Q: The target is a capsid protein from Bacillota, possibly a single domain: MRLPQVDPKLCNQSVHIELVTGETDNWDKPITKPYDVEKCVVQPQTIYSGDNNNRAIVANAVVFLYAGITTPIPKLDRDKVGSVLIFEDKRYTITKIVDNRNPYSNELWSYELEAL

The starting design is a 75-residue minibinder: QPPSGANVKKSQIRKGSIITVYDADGELHSAEILKITKMLQAKDYYILKVRMLDPLDKGKDGVTSLEISKRVDQQ

In silico complex, binder last:
């Protein structure tokens, strides 16, 4: 028996991820692995930061990666926070990763990525 | 064939509502809505984090959250 899931037809967006490795190069820049992640869902959110009359838009996005639909899915444990995510030529930083599991198999169900 | 995204009524799209979902084998299940994300890119669709209420397997009680999609029926 397979559990109900998000309709694959809704997973029609793509992101590019520069996944941090924890290592740096000779110029002290983080070494990353690139992934072109297809068949995901991107929910743009706009968060306004501002006191008084000075509003700054802090762009926020939530990206959903679904096992069995999204491809490829990089391994996203918590040390991958700080990785770069690019969507529609906008650069975001991944600030939070939620790992959802199938309750019967403990296999990955989805990642929810919060990005600024 | 009823897909996993079978429609729900707009009045059911609220935390705590019990909805009916189909699995990949076509069996009906009850699920409680825990969290609601309205899809901006797909009109009338929501991603719902749900708790499955009925047993899905003989050896398993209790259900953790899953994400499913649902289309809201227009009236």
């Amino acid at each position: 028996m397979r559990l109900p899931q998000v309709d694959p037809k809704l997973c029609n967006q793509s992101v590019h991820i520069e996944l941090v490795t924890g290592e740096t190069d000779n110029w002290d820049k983080p070494i990353t692995k690139p992934y072109d992640v297809e068949k995901c869902v991107v929910q743009p959110q706009t968060i306004y930061s501002g006191d008084n009359n000075n509003r700054a838009i802090v762009a926020n996005a939530v990206v959903f990666l679904y096992a069995g639909i999204t491809t490829p899915i990089p391994k996203l444990d918590r040390d991958k926070v700080g990785s770069v995510l690019i969507f529609e030529d906008k650069r975001y930083t991944i600030t939070k990763i939620v790992d959802n599991r199938n309750p019967y198999s403990n296999e990955l169900w989805s990642y929810e990525l919060e990005a600024l | 064939q009823p897909p996993s995204g079978a429609n729900v009524k707009k009045s059911q799209i609220r935390k705590g509502s019990i909805i009916t979902v189909y699995d990949a084998d076509g069996e009906l299940h009850s699920a409680e809505i825990l969290k609601i994300t309205k899809m901006l890119q797909a009109k009338d669709y929501y991603i719902l984090k749900v708790r499955m209420l009925d047993p899905l397997d003989k050896g398993k009680d209790g259900v953790t959250s899953l994400e499913i999609s649902k289309r809201v029926d227009q009236q």

How does it sit?

A: All structures and binding changes here are computed predictions, not laboratory measurements. Binder A24 forms a backbone hydrogen bond with target R2, and V21, M52 and I68 gather around target P4. Binder M39 and Y45 cover target L10, while L56 and T64 meet the target loop carrying P103 and Y104. This design is the first reference.

Q: Would the mutation M39E make it bind any differently?

A: Yes, far more weakly in the prediction. Methionine lies against target L10 and V41, whereas the glutamate variant has no reliable placement. That hydrophobic patch probably tolerates charge poorly.

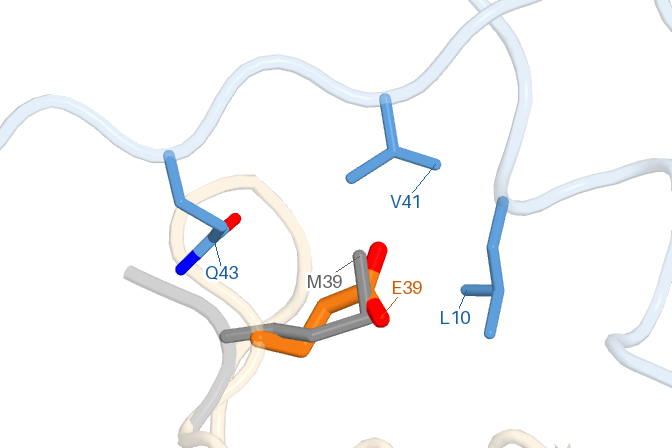
M39E overlaid on the earlier pose near target L10, V41 and Q43, with the old side chain gray, the new orange and target residues blue. Each close-up shows one of several predicted models, with close polar atoms joined by dashes; the description keeps to bonds found in a majority of the models.

Q: How does D57A+V63F change binding?

A: It boosts predicted binding and becomes the reference. Binder D57 has no lasting contact, but alanine nestles against target P103 and Y104. Position 63 trades a graze of target P103 for one of N100. Either mutation could be responsible.

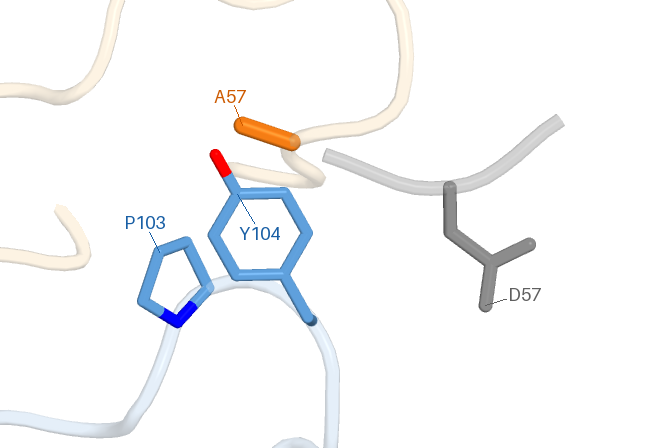
D57A near target P103 and Y104, with the old binder overlaid on the new pose.

Q: After I68Y, is binding more or less avid?

A: Far more avid, as modelled, so this becomes the reference. Both side chains touch target P4, but the pose shifts: binder H29 gains a hydrogen bond to target Y104 and M39 reaches target F64, while binder K35 and T37 lose contacts. The benefit may come from this reseating.

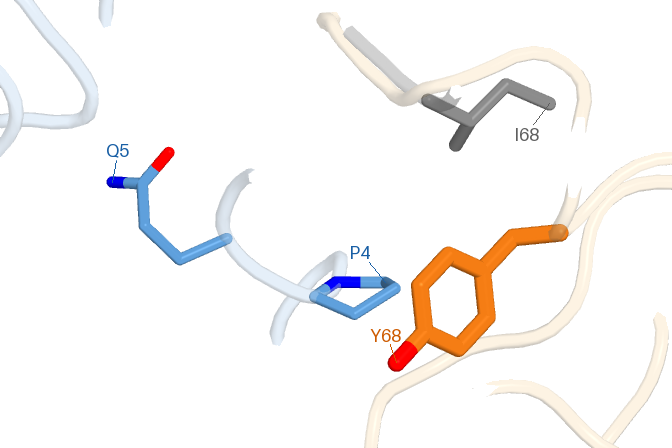
I68Y near target P4 and Q5, with the old binder overlaid on the new pose.

Q: Would Y45N+A57W bind differently from that reference?

A: Yes, it is predicted to bind far more weakly, with no dependable pose. In the reference, Y45 covers target L10 and hydrogen-bonds to the target D7 backbone, while A57 adjoins target Y104. Losing one ring or crowding in another could explain it.

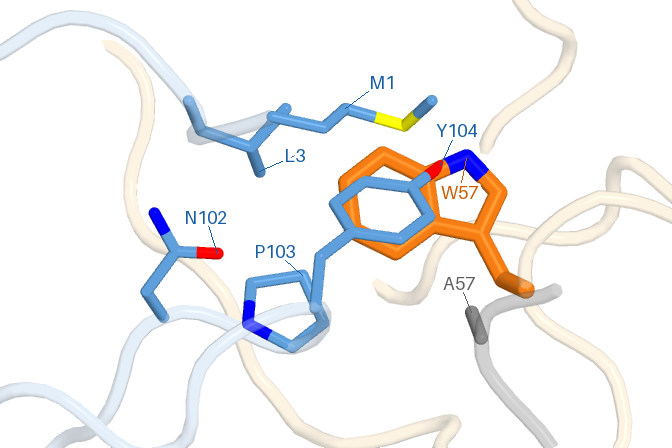
A57W overlaid on the earlier pose near target M1, L3, P103 and Y104.

Q: Briefly, what does I47L+D61E do?

A: It strengthens predicted binding and is carried forward as the reference. Binder I47 rests on target W109, whereas leucine only brushes target V6, Y66 and W109. Either acid at 61 skims target R101 and P103. Binder A24 gains contact with target P4, but the contacts offer no clear explanation.

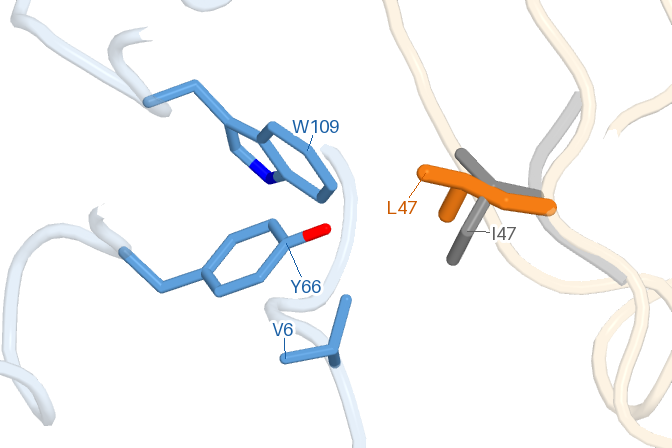
I47L near target V6, Y66 and W109.

Q: With D23Y, does the binder hold more or less tightly?

A: Less tightly, the prediction suggests. Aspartate hardly reaches the target, while tyrosine meets its L3, P4 and Y104. However, binder A24, H29 and M52 lose contacts with those same residues, so the ring may compete with its neighbours.

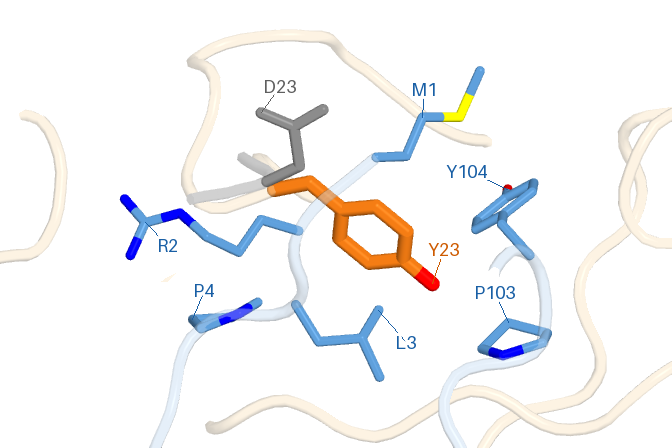
D23Y near target L3, P4 and Y104.

Q: Would D54S+L56M make a difference?

A: Yes, computed binding is much weaker. Serine loses the aspartate's hydrogen bond to target Y104, and methionine keeps the leucine's contact with target M1 but not Y104. Loosening the hold on that tyrosine is a plausible cause.

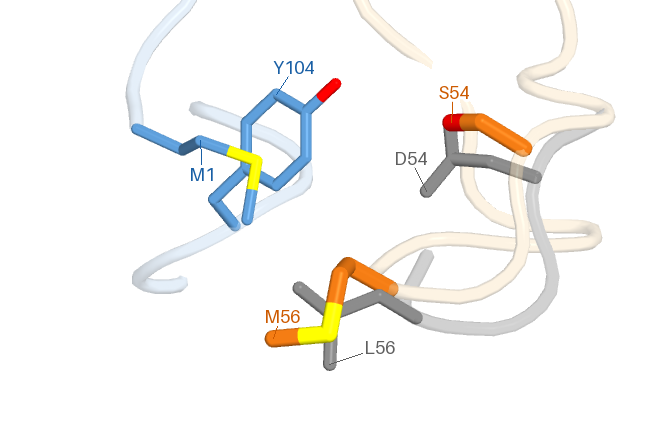
D54S+L56M near target M1 and Y104.

Q: How does L47K+V50L affect binding?

A: It sharply erodes predicted binding. Lysine turns light contacts into packing against target W109 and a salt bridge with target E112, while position 50 still just grazes target L3. The bridge may not repay the cost of shielding a charge from water, or V50L may strain the fold.

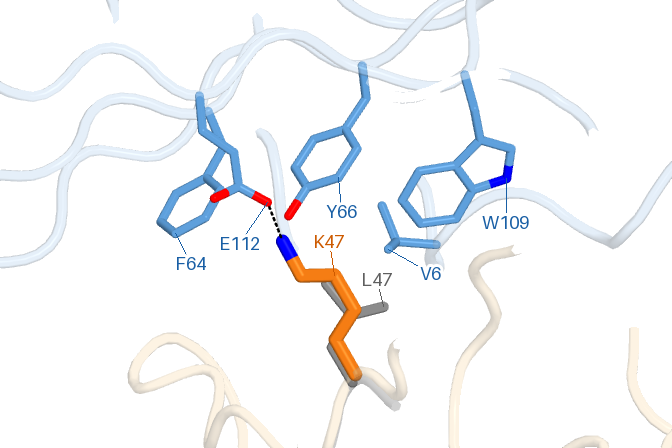
L47K near target Y66, W109 and E112.

Q: After A24E+M52L, is binding stronger or weaker?

A: Far weaker, as computed. Position 24 keeps its backbone bond to target R2 and adds target L3. Leucine at 52 retains target P103 and Y104 but loses L3, and binder Y45 leaves target L10. The trial cannot apportion blame.

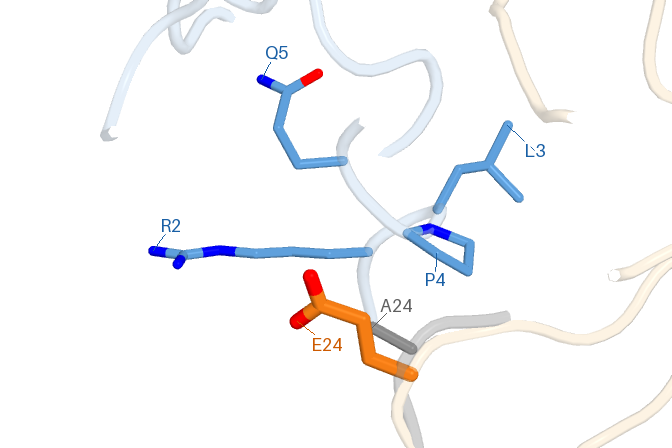
A24E near target R2, L3 and P4.

Q: Would L40S+V50F alter binding?

A: Yes, predicted binding falls steeply, and the pose becomes uncertain. Binder L40 normally leans on target Q43 and hydrogen-bonds to it through the backbone, while V50 scarcely reaches target L3. Lost packing or added bulk could each be the cause.

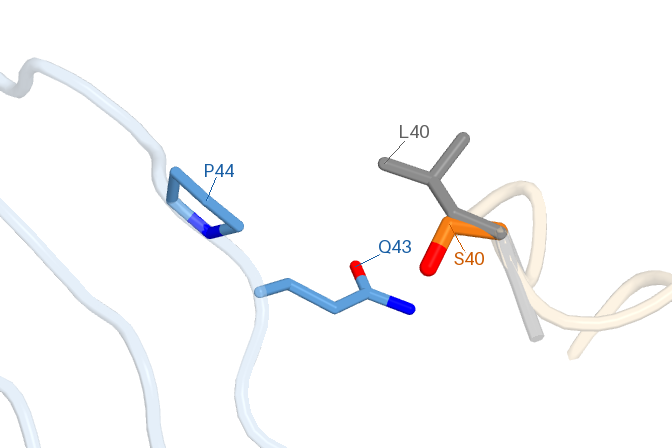
L40S near target Q43 and P44.

Q: What does K38L+F63S do to binding?

A: It greatly reduces modelled binding. Position 38 keeps its backbone bond to target Q43. In the reference, F63 spans target N100 and W109, but serine reaches only W109. The missing ring may matter, though K38L and contact shifts elsewhere cloud that reading.

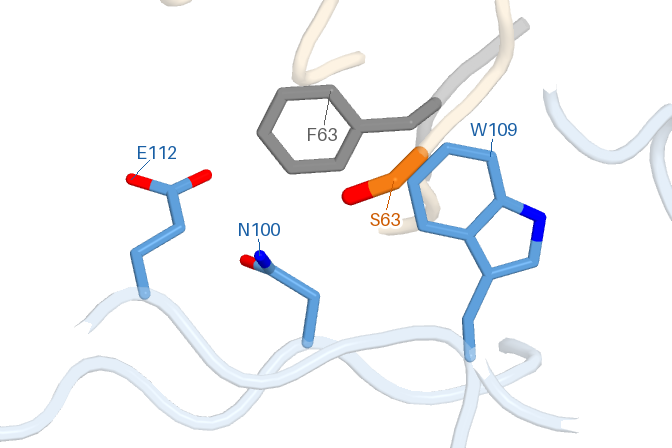
F63S near target N100, W109 and E112.

Q: After A57Y, does it bind more or less avidly?

A: Less avidly, by prediction. Tyrosine keeps alanine's contact with target Y104 and adds target M1, but binder D54 loses its hydrogen bond to Y104. A large ring seems to disturb this cluster.

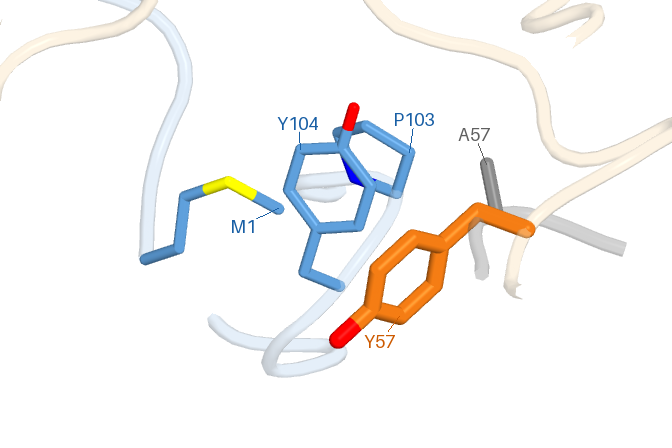
A57Y near target M1, P103 and Y104.

Q: Would M39F+A57G bind any differently?

A: Yes, it is expected to bind more weakly. Phenylalanine keeps target L10 but exchanges target Q43 and F64 for Y66, and binder K38 and Q41 lose hydrogen bonds. Glycine nearly lets go of target Y104. Either change in shape could spoil the fit.

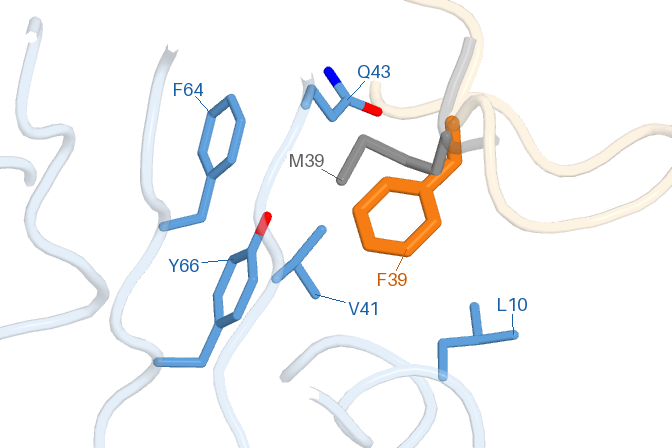
M39F near target L10, Q43, F64 and Y66.

Q: How does D23S+K60Y change binding?

A: It cuts predicted binding severely. Position 23 stays at the fringe of target M1, R2 and P4, and position 60 stays against target P103. Elsewhere, binder H29 loses target Y104 and Y45 loses target L10, so the effect may be indirect.

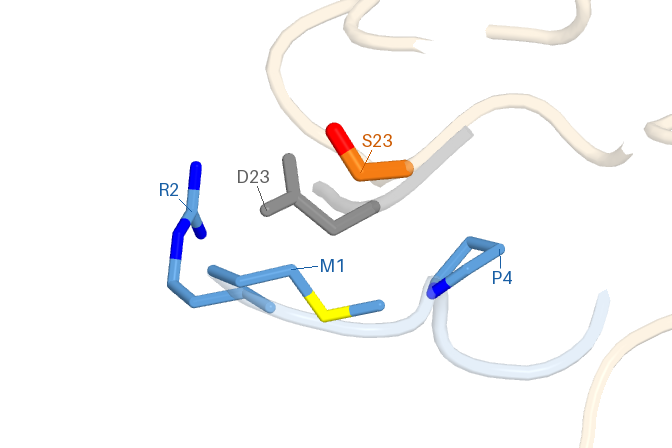
D23S near target M1, R2 and P4.

Q: With L40S+Y68V, is the grip tighter or looser?

A: Much looser, as modelled. Serine still touches target Q43 but lacks the backbone hydrogen bond, and valine gives up tyrosine's contact with target P4. That fits the earlier benefit of Y68, although L40S may contribute.

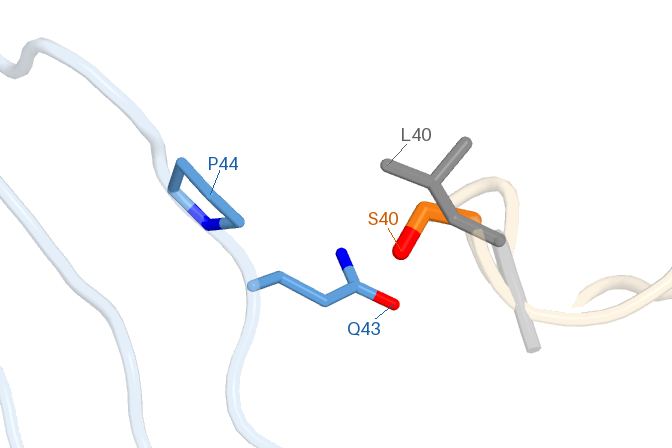
L40S beside target Q43 and P44.

Q: Would A24D+A57V differ from the reference?

A: Yes, its predicted binding is far weaker. Aspartate keeps the bond to target R2 but loses target P4. Valine still meets target Y104, yet binder L56 comes away from target M1 and Y104, perhaps displaced by its branched neighbour.

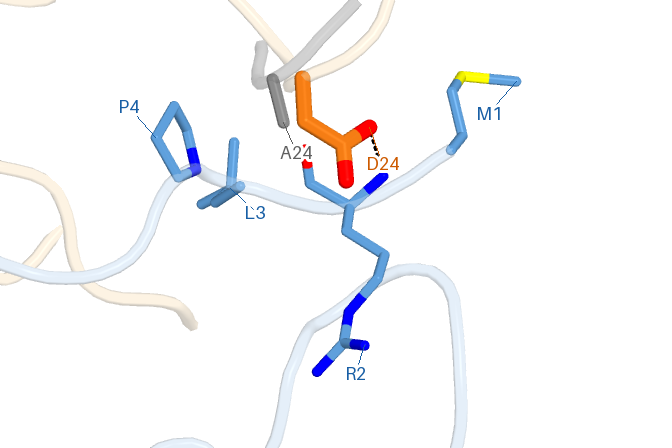
A24D near target R2, L3 and P4.

Q: How does A24Y change binding?

A: It lowers computed binding. The backbone bond to target R2 survives, but alanine's contact with target P4 disappears. A small side chain probably fits this spot more easily.

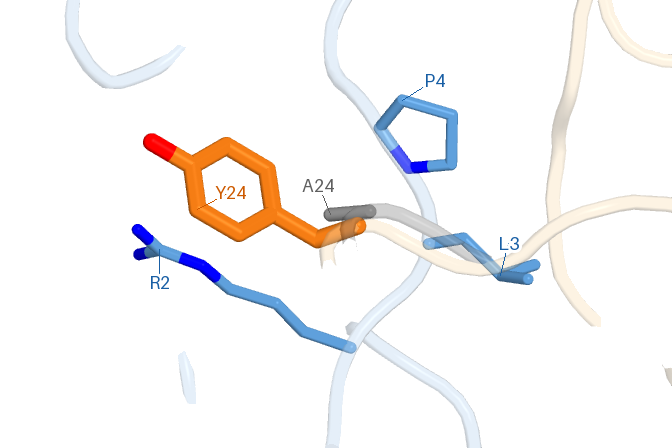
A24Y near target R2, L3 and P4.

Q: After E67Y, is binding more or less avid?

A: Far less avid, according to the prediction. Glutamate sits near the like-charged target D7, so removing it might look helpful. Tyrosine finds no stable partner, however, and binder A24, H29 and Q41 lose contacts. The local chemistry does not explain the loss.

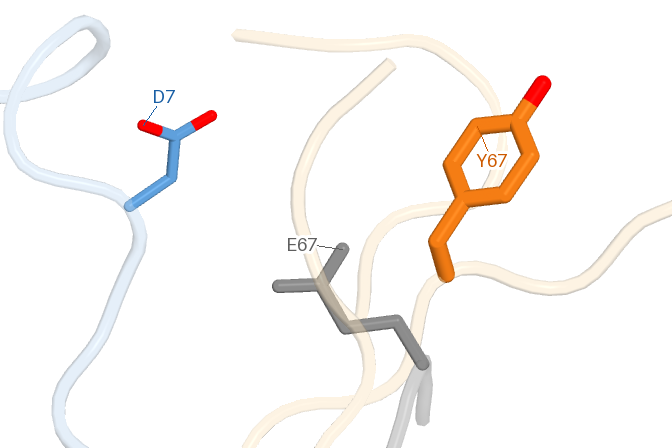
E67Y near target D7.

Q: Which design ranks best overall?

A: The one carrying I47L+D57A+D61E+V63F+I68Y, predicted to bind far better than the start, with a confidently modelled interface: QPPSGANVKKSQIRKGSIITVYDADGELHSAEILKITKMLQAKDYYLLKVRMLDPLAKGKEGFTSLEYSKRVDQQ

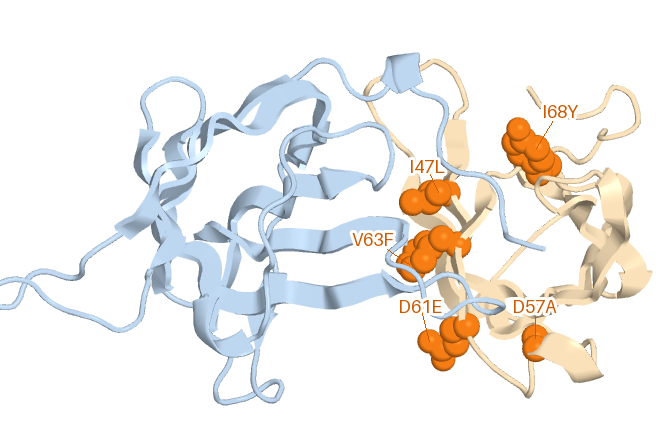
The final complex, with the target pale blue, the binder pale orange and side chains that differ from the start as orange spheres.

Q: What does this target want from a binder?

A: The predictions favor holding three areas together. At the target's N-terminal stretch, they favor a small alanine at binder position 24, backbone-bonded to target R2, and tyrosine at 68 against target P4. That tyrosine is the only improvement traced to a single mutation.

Around target P103 and Y104, they favor hydrogen bonds from binder H29 and D54, with nonpolar support from M52, L56 and a compact A57. Nearby, the binder's aromatic F63 covers target N100 and W109.

At target L10 and Q43, they favor flexible, hydrophobic M39 and aromatic Y45 on the binder, with backbone bonds from K38 and L40, while its polar Q41 bonds to target N12 and Q13.

They disfavor glutamate at binder position 39 and tyrosine at 23, 24, 57 or 67. Less certainly, since these mutations come in pairs, they disfavor lysine at 47 and smaller side chains at 40, 45, 54 or 63. An added contact or salt bridge is no guarantee of better predicted binding when established contacts give way.